Shaping a nanobody against ribosomal protein bS6

A lone tryptophan sits on the strands of the target, small ribosomal subunit protein bS6 from Bacillota, beside a hydrophobic patch bordered by arginines. The binder is a nanobody, numbered sequentially along its chain. All structures here are computed, and each effect reflects a model's assessment of the predicted interface rather than an experiment.

Target: MALKANYETVMVFSMKQGEDGIQALIEKFKALIEKHATLQSVDEWGKRKLAYLINKESEGYYVLMNFESEAEFPAELDRIYKITDGVIRSLIIRKPEGSEIPVQKEEEPKADQAAEAPAEAPAEEAAEAPAE

Starting nanobody: EVQLVESGGGVVQPGGSLRLSCAASGSVTGNYDWAWYRQAPGKQRELVALIFADGLPLSADSVKGRFTISRVNAKDTVYLQMNSLRPEDTALYYCYMLQYDGDSYPQYWGQGTLVTVSS

Modelled complex:
């Protein structure tokens, strides 16, 4: 079976794109993720001041999306970020097992399996599927 | 092979402060981004703050104005200064690093440091 994992991606868009351009970028990446993965959330953190100028801009537009996918998709997403005008910064974070799925709210992300691999964190990435 | 070690967690009263640190050891090369995540009991792990390789920071709205992320590249260390702590900040805090090394982008997670805010 193909190995799936949970990801959170952070996008910072240039304000030079304008309101319509930023919305188009959001829809572009939302659609891309919906087509190749399972989109879990879209959070627009909105316009934020940058700590320093990037390409003479003092603000950027921040969007976060969560999705579940096989490992091949995040590489393609990263490639597309890098060739898309208006994406100033991007980051795709792979979350370890148990960080996204509230497994019956029972013993989720804590105790025993976590204790070894898991207190864990990815220590286990020995990482066959999902034993990575 | 990089290992991340968090420290600085503990028990504090509401309104108090803590400073978390996370140091990378091993073969740290290239540029890398840092983030702090937290996971409270019964909740999903959530992004608290990140800082890009060039120093650009971002904080979640829930901690904006209270938490500050910073990095010291000479020490391969990221910090999270947590001020005005509230009981809802109680969580296991995890350090994360994404390394940009050639065509490989390895990612690392720490084991977590516990922060408890209670009277």
């Amino acid at each position: 079976m193909a190995l799936k994992a949970n990801y959170e991606t952070v996008m910072v868009f240039s304000m030079k794109q304008g309101e319509d351009g930023i919305q188009a970028l959001i829809e572009k990446f939302k659609a891309l993720i919906e087509k190749h993965a399972t989109l879990q959330s879209v959070d627009e953190w909105g316009k934020r001041k940058l700590a320093y100028l990037i390409n003479k801009e003092s603000e950027g537009y921040y969007v976060l999306m969560n999705f579940e996918s096989e490992a091949e998709f995040p590489a393609e997403l990263d490639r597309i970020y890098k060739i898309t005008d208006g994406v100033i910064r991007s980051l795709i974070i792979r979350k370890p097992e148990g960080s996204e799925i509230p497994v019956q709210k029972e013993e989720e992300p804590k105790a025993d399996q976590a204790a070894e691999a898991p207190a864990e964190a990815p220590a286990e990435e020995a990482a066959e599927a999902p034993a990575e | 092979e990089v290992q991340l070690v968090e420290s600085g967690g503990g028990v504090v009263q509401p309104g108090g402060s803590l400073r978390l640190s996370c140091a990378a050891s091993g073969s740290v090369t290239g540029n890398y981004d840092w983030a702090w995540y937290r996971q409270a009991p019964g909740k999903q792990r959530e992004l608290v703050a990140l800082i890009f390789a060039d120093g650009l920071p971002l904080s979640a709205d829930s901690v904006k104005g209270r938490f500050t992320i910073s990095r010291v590249n000479a020490k391969d260390t990221v910090y999270l200064q947590m001020n005005s702590l509230r009981p809802e900040d109680t969580a296991l805090y995890y350090c994360y690093m994404l390394q940009y090394d050639g065509d490989s982008y390895p990612q690392y997670w720490g084991q977590g440091t516990l922060v408890t805010v209670s009277s």

Each variant is built on and compared with the working design, the best so far. Mutated positions always belong to the nanobody.

We begin with glycine in place of Leu56 and glutamate in place of Gln107. Leu56, in CDR2, rests on the target's Leu50, Tyr52 and Ile54, while Gln107, in CDR3, hydrogen-bonds to the backbone of target Arg94. The variant is predicted to bind more weakly. Glu107 forms a salt bridge with Arg94, but Gly56 only grazes the target, and the lost packing may outweigh that gain.

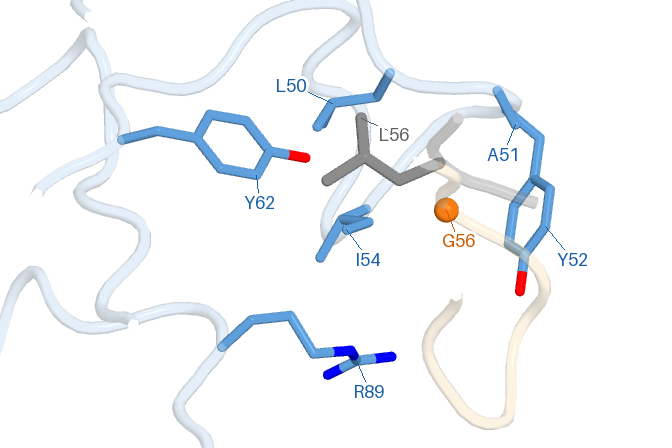
Position 56 with the old leucine in gray, the new glycine in orange, and target residues including Leu50, Tyr52 and Ile54 in blue. Here and below, any dashes link polar atoms that lie close in one sampled model; the description keeps to bonds found in a majority of the models.

Next comes proline in place of Gly55, which brushes target Tyr52. Predicted binding weakens. Neighboring Leu56 loses its hold on the target's Tyr52 and Ile54, suggesting that proline's rigid ring distorts CDR2.

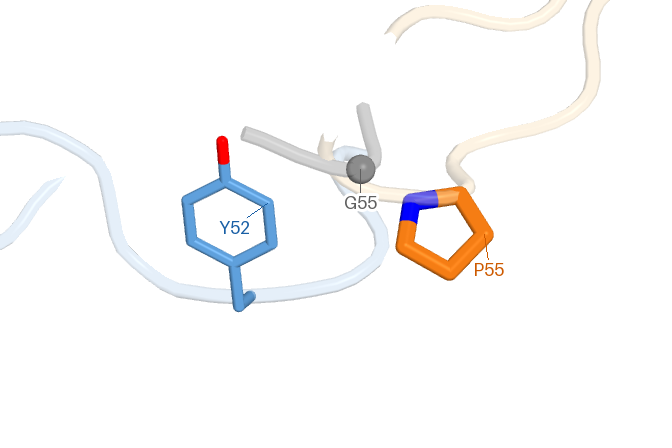
Proline in place of Gly55, near target Tyr52.

Arginine in place of Leu58 changes a CDR2 residue lying against the target's Trp45 and Tyr62. This variant is predicted to bind far more weakly, and no reliable pose emerges. A long, positive side chain probably fits poorly so close to target Arg48.

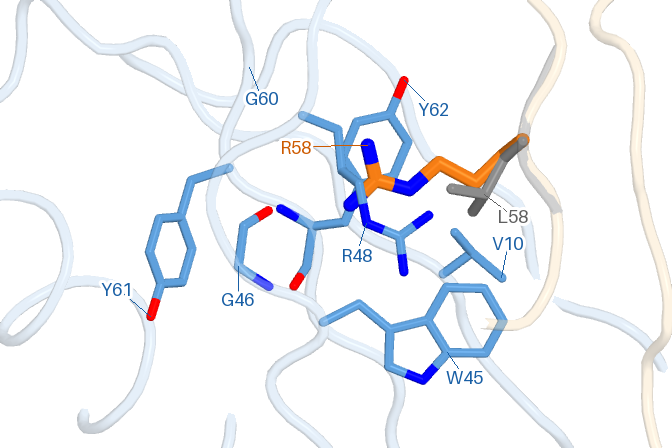
Arginine in place of Leu58, overlaid on the earlier pose near target Trp45, Arg48 and Tyr62.

Another variant pairs leucine in place of Phe52 with phenylalanine in place of Tyr105. Phe52, in CDR2, covers the target's Val12, Arg89 and Ser90; Tyr105, in CDR3, skims target Asp78. Weaker binding is predicted, with an uncertain pose. Losing the ring at 52 is a plausible cause, though the mutations cannot be separated.

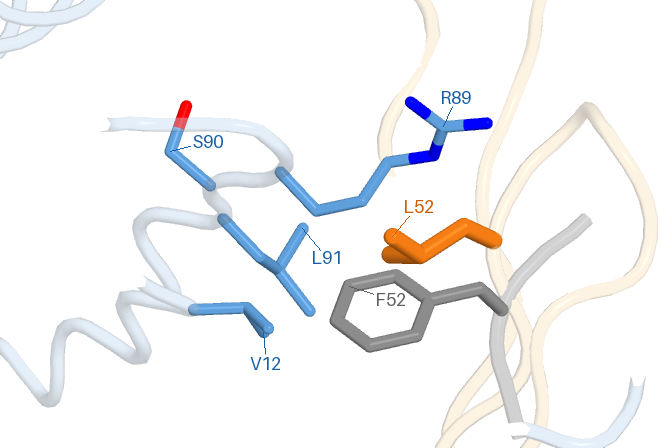
Leucine in place of Phe52, with target Val12, Arg89, Ser90 and Leu91.

In CDR3, arginine goes in place of Tyr96, which leans on target Ile93, and asparagine in place of Tyr100, which hardly reaches the target's Ser90 and Leu91. The pair is predicted to bind more weakly. Arg96 hydrogen-bonds to the backbone of target Arg94, while Asn100 makes only glancing contacts. The new bond may not repay the lost cover over Ile93.

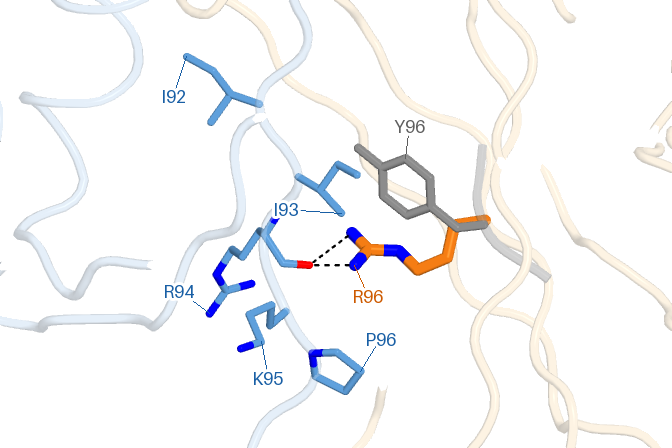
Arginine in place of Tyr96, beside target Ile93 and Arg94.

Tyrosine in place of Phe52 adds a hydroxyl to the ring that covers target Val12. The prediction is for weaker binding. The ring leaves Val12 for target Leu91, perhaps because a polar tip is unwelcome against the valine.

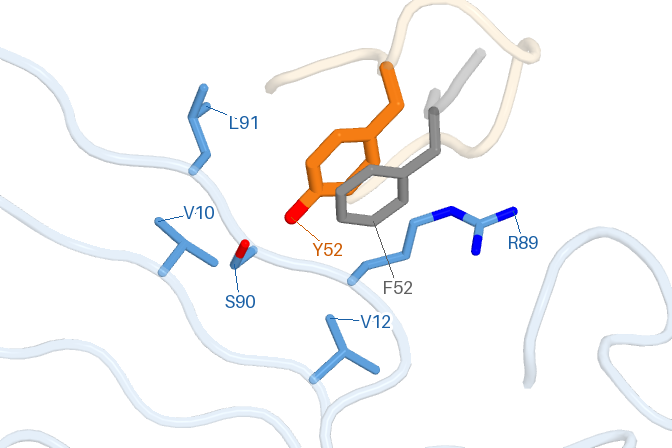
Tyrosine in place of Phe52, among target Val12, Arg89 and Leu91.

Threonine in place of Pro57 alters a CDR2 residue touching target Ala51. Predicted binding is about the same, so the working design stays. Thr57 trades that contact for a backbone hydrogen bond to target Tyr62, apparently an even exchange.

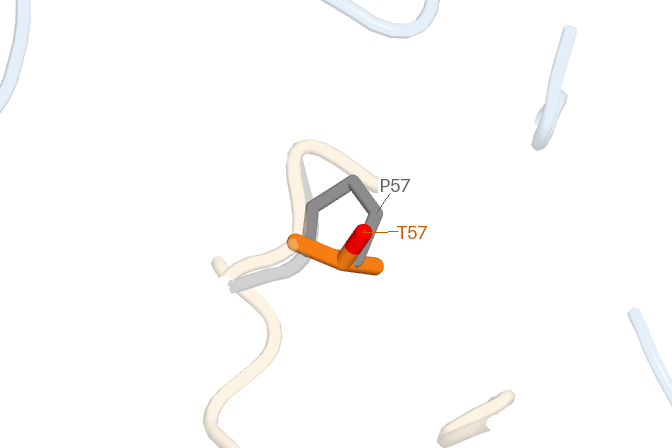
Threonine in place of Pro57, with the old binder overlaid on the new pose and no target residue near enough to draw.

Now take glutamine in place of Leu56, on the target's Leu50 to Ile54 loop, with arginine in place of Tyr100, at the edge of target Ser90. This variant is predicted to bind more tightly and becomes the working design. Gln56 keeps the packing and hydrogen-bonds to the backbone of the target's Ala51 and Tyr52, while Arg100 bonds to the backbone of Ser90. Both seem to offer polar tips to exposed main chain, and either could be responsible.

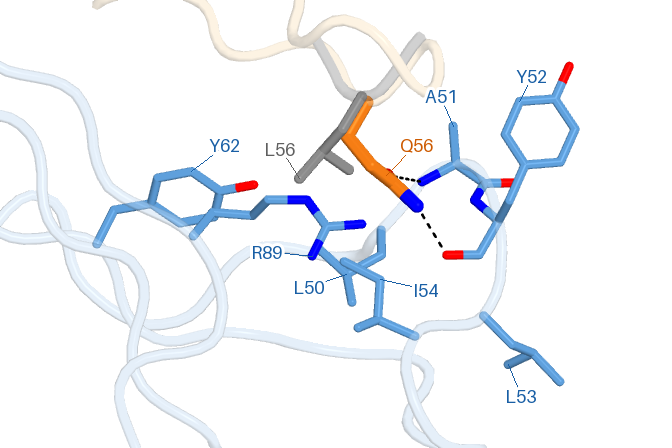
Glutamine in place of Leu56, against target Leu50, Ala51, Tyr52 and Ile54.

Glycine in place of Phe52 and aspartate in place of Arg100 then change the residues on the target's Val12 and Ser90, respectively. Binding is predicted to be much weaker, and the model finds no dependable pose. Glycine presumably leaves a hollow, and aspartate cannot donate a hydrogen bond as arginine does.

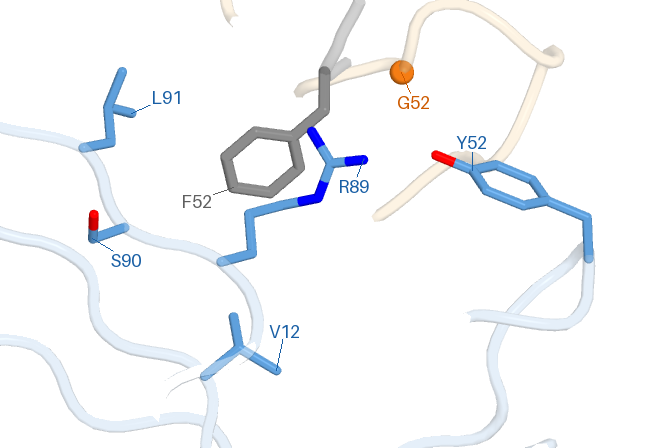
Glycine in place of Phe52, facing target Val12, Arg89 and Ser90.

The following variant has glycine in place of Asp33, a CDR1 residue now just grazing target Leu91, and isoleucine in place of Arg100, the partner of target Ser90. It is predicted to bind more weakly. Neither new residue keeps steady contact, and Tyr105 loses a hydrogen bond to target Lys82, so CDR3 may be less well anchored.

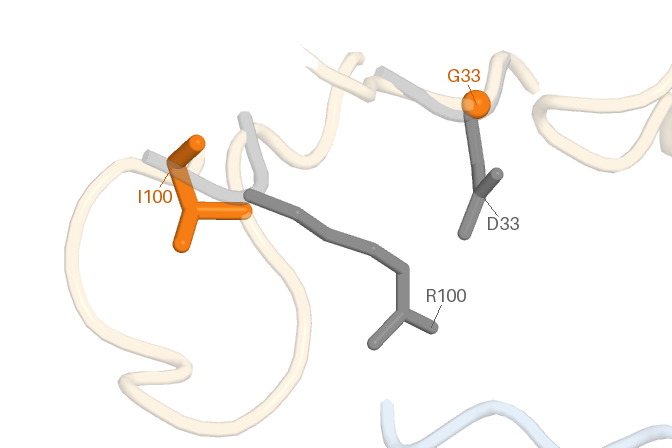
Isoleucine in place of Arg100 and glycine in place of Asp33, with the old binder overlaid on the new pose and no target residue within drawing range.

Threonine in place of Leu58 shortens a side chain that now meets the target's Trp45, Arg48 and Tyr62. Tighter binding is predicted, and the mutation joins the working design. Thr58 stays against both rings and hydrogen-bonds to Arg48, while Asp54 regains hydrogen bonds to target Tyr52. A compact side chain with a hydroxyl appears to suit this partly aromatic, partly charged spot.

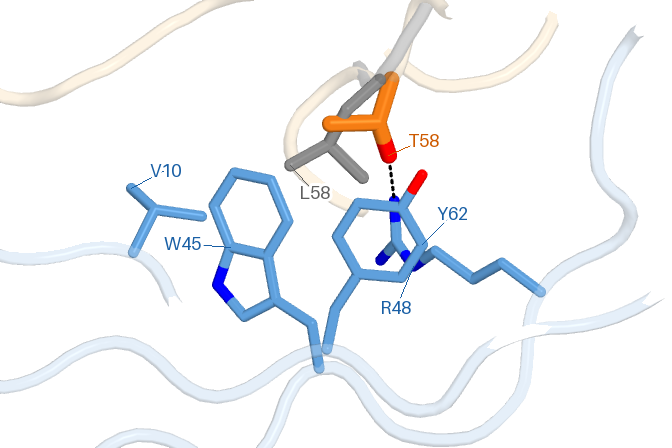
Threonine in place of Leu58, with target Trp45, Arg48 and Tyr62.

Next door, threonine goes in place of Ser59, which makes a backbone hydrogen bond to target Arg48. Predicted binding hardly changes, and the mutation is set aside. The bond persists, as expected for a contact through the main chain.

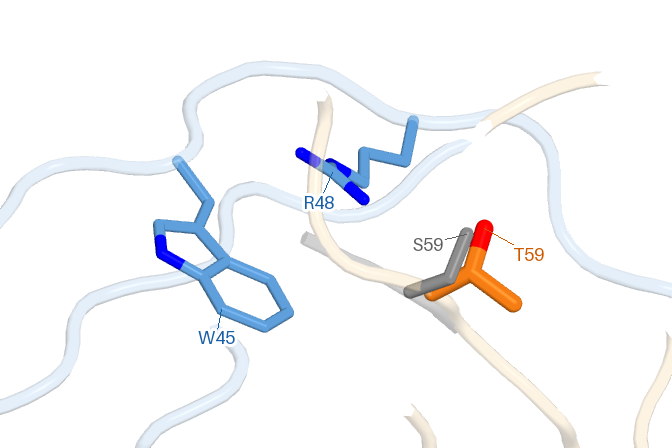
Threonine in place of Ser59, near target Trp45 and Arg48.

Histidine in place of Tyr96 puts a smaller ring at the contact with target Ile93. The variant is predicted to bind about as tightly and is not adopted. His96 still rests on Ile93, so either ring seems adequate.

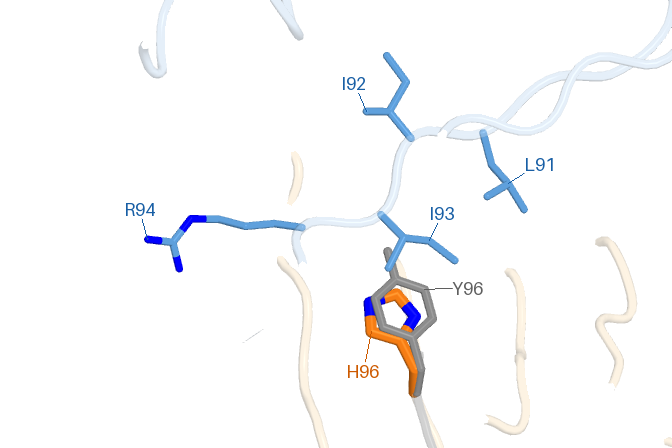
Histidine in place of Tyr96, beside target Ile93.

Consider glutamine in place of Asp33, which lies on target Leu91, plus tyrosine in place of Thr58, which bonds to target Arg48. Predicted binding falls sharply, leaving no trustworthy pose. Crowding at 58 would agree with the earlier arginine result, although Gln33 may contribute.

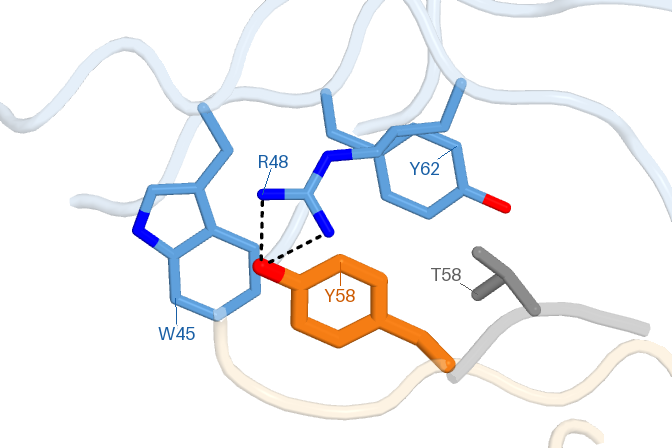
Tyrosine in place of Thr58, among target Trp45, Arg48 and Tyr62.

Arginine in place of Tyr96, over target Ile93, returns with serine in place of Tyr105, which lightly touches the target's Asp78 and Lys82. This combination is predicted to bind far more weakly. Arg96 again exchanges Ile93 for the backbone of target Arg94, Ser105 has no steady contact, and framework Trp109 also leaves Ile93. Removing both rings probably loosens this side of the interface.

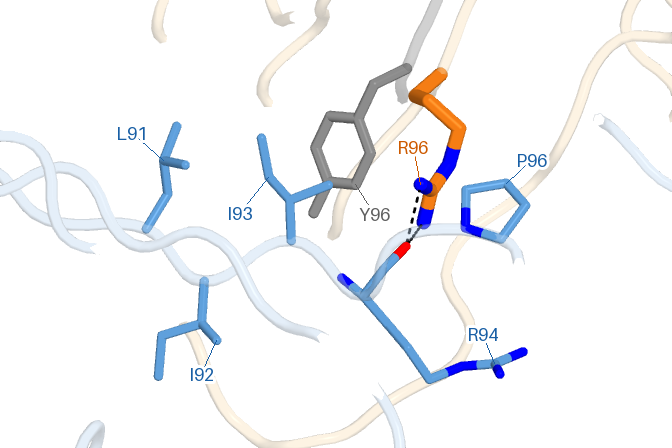
Arginine in place of Tyr96, with target Leu91, Ile93 and Arg94.

Aspartate in place of Gly30, a CDR1 position with no steady target contact, accompanies threonine in place of Ser59, beside target Arg48. The variant is predicted to bind more tightly, and both mutations enter the working design. Thr59 keeps its backbone bond and Pro57 settles on target Ala51, but Asp30 makes no lasting contact. Since Thr59 alone made little difference, Asp30 or the pairing seems responsible, though the contacts do not show how.

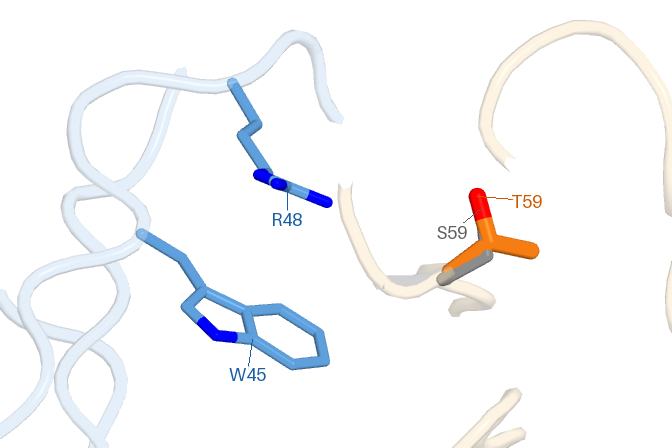
Threonine in place of Ser59 near target Trp45 and Arg48, with the old binder overlaid on the new pose.

Phenylalanine in place of Asp33, on target Leu91, comes with methionine in place of Gly55, which skims target Tyr52. The result is weaker predicted binding. Phe33 reaches the target's Leu91 and Ile93, and Met55 its Val12, Leu50, Tyr62 and Arg89. However, the nanobody's own Leu50 leaves the target's Val10 and Leu91, and Gln56 loses its bond to target Ala51. The added bulk seems to displace useful contacts.

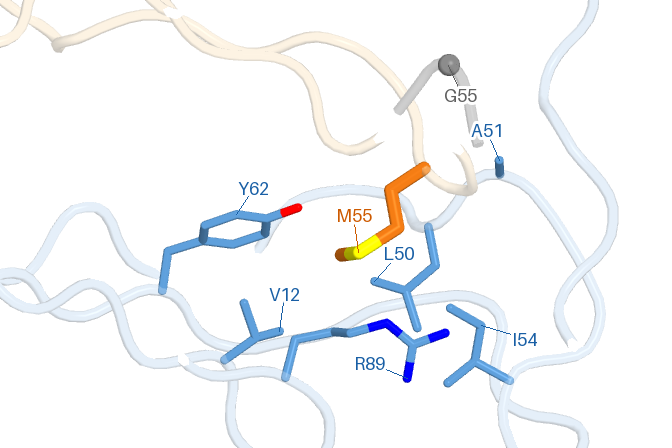
Methionine in place of Gly55 near target Val12, Leu50, Tyr62 and Arg89, with the old binder overlaid on the new pose.

Glutamate in place of Asp33, against target Leu91, is combined with tyrosine in place of Asp54, which hydrogen-bonds to target Tyr52 and forms a salt bridge with target Arg89. This variant is predicted to bind more weakly. Both new residues make only faint contact, and losing the polar links of Asp54 is the likelier cause.

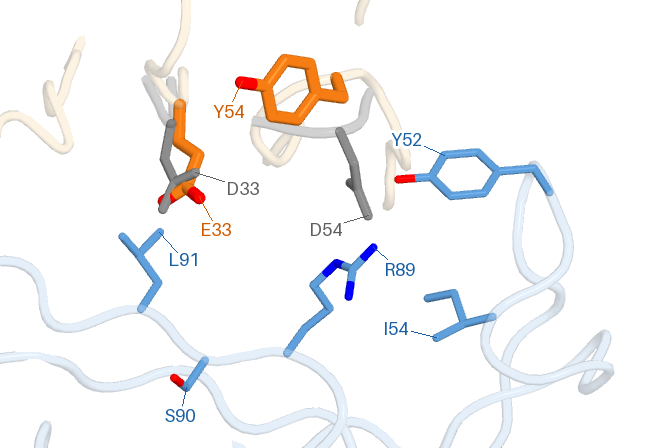
Tyrosine in place of Asp54 and glutamate in place of Asp33, with target Tyr52, Arg89 and Leu91.

The best design overall carries Asp30, Gln56, Thr58, Thr59 and Arg100. It is predicted to bind far more tightly than the starting nanobody, with a confidently modelled interface.

Final nanobody: EVQLVESGGGVVQPGGSLRLSCAASGSVTDNYDWAWYRQAPGKQRELVALIFADGQPTTADSVKGRFTISRVNAKDTVYLQMNSLRPEDTALYYCYMLQRDGDSYPQYWGQGTLVTVSS

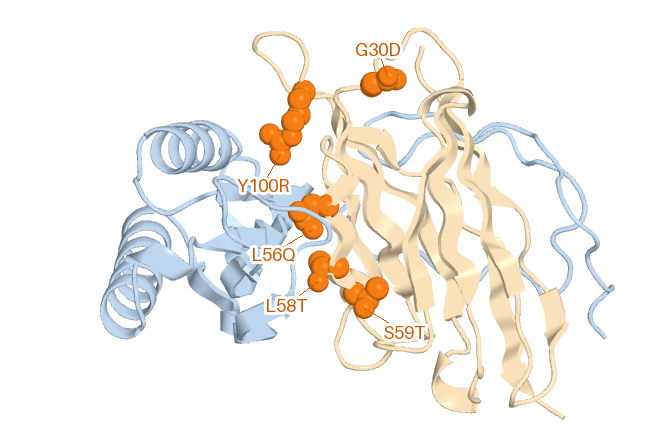
The final complex, with the target pale blue, the binder pale orange and side chains that differ from the start as orange spheres.

The predictions favor a binder that covers this target's hydrophobic strands and meets their borders with polar groups. In CDR2, that means phenylalanine at 52 over target Val12, aspartate at 54 for target Tyr52 and Arg89, glycine at 55, glutamine at 56 along the target's loop backbone, and a compact threonine at 58 between target Arg48 and Tyr62. In CDR3, they favor a ring at 96 over target Ile93 and a long hydrogen-bond donor at 100 for the backbone of target Ser90, though the evidence for 56 and 100 comes from paired mutations. Framework Tyr37, Leu47, Asp61 and Trp109, never varied, meet the target's Glu8, Trp45, Arg48 and Ile93, respectively. The predictions argue against bulk at 58, proline or a large side chain at 55, arginine at 96, and new contacts gained at the expense of established ones.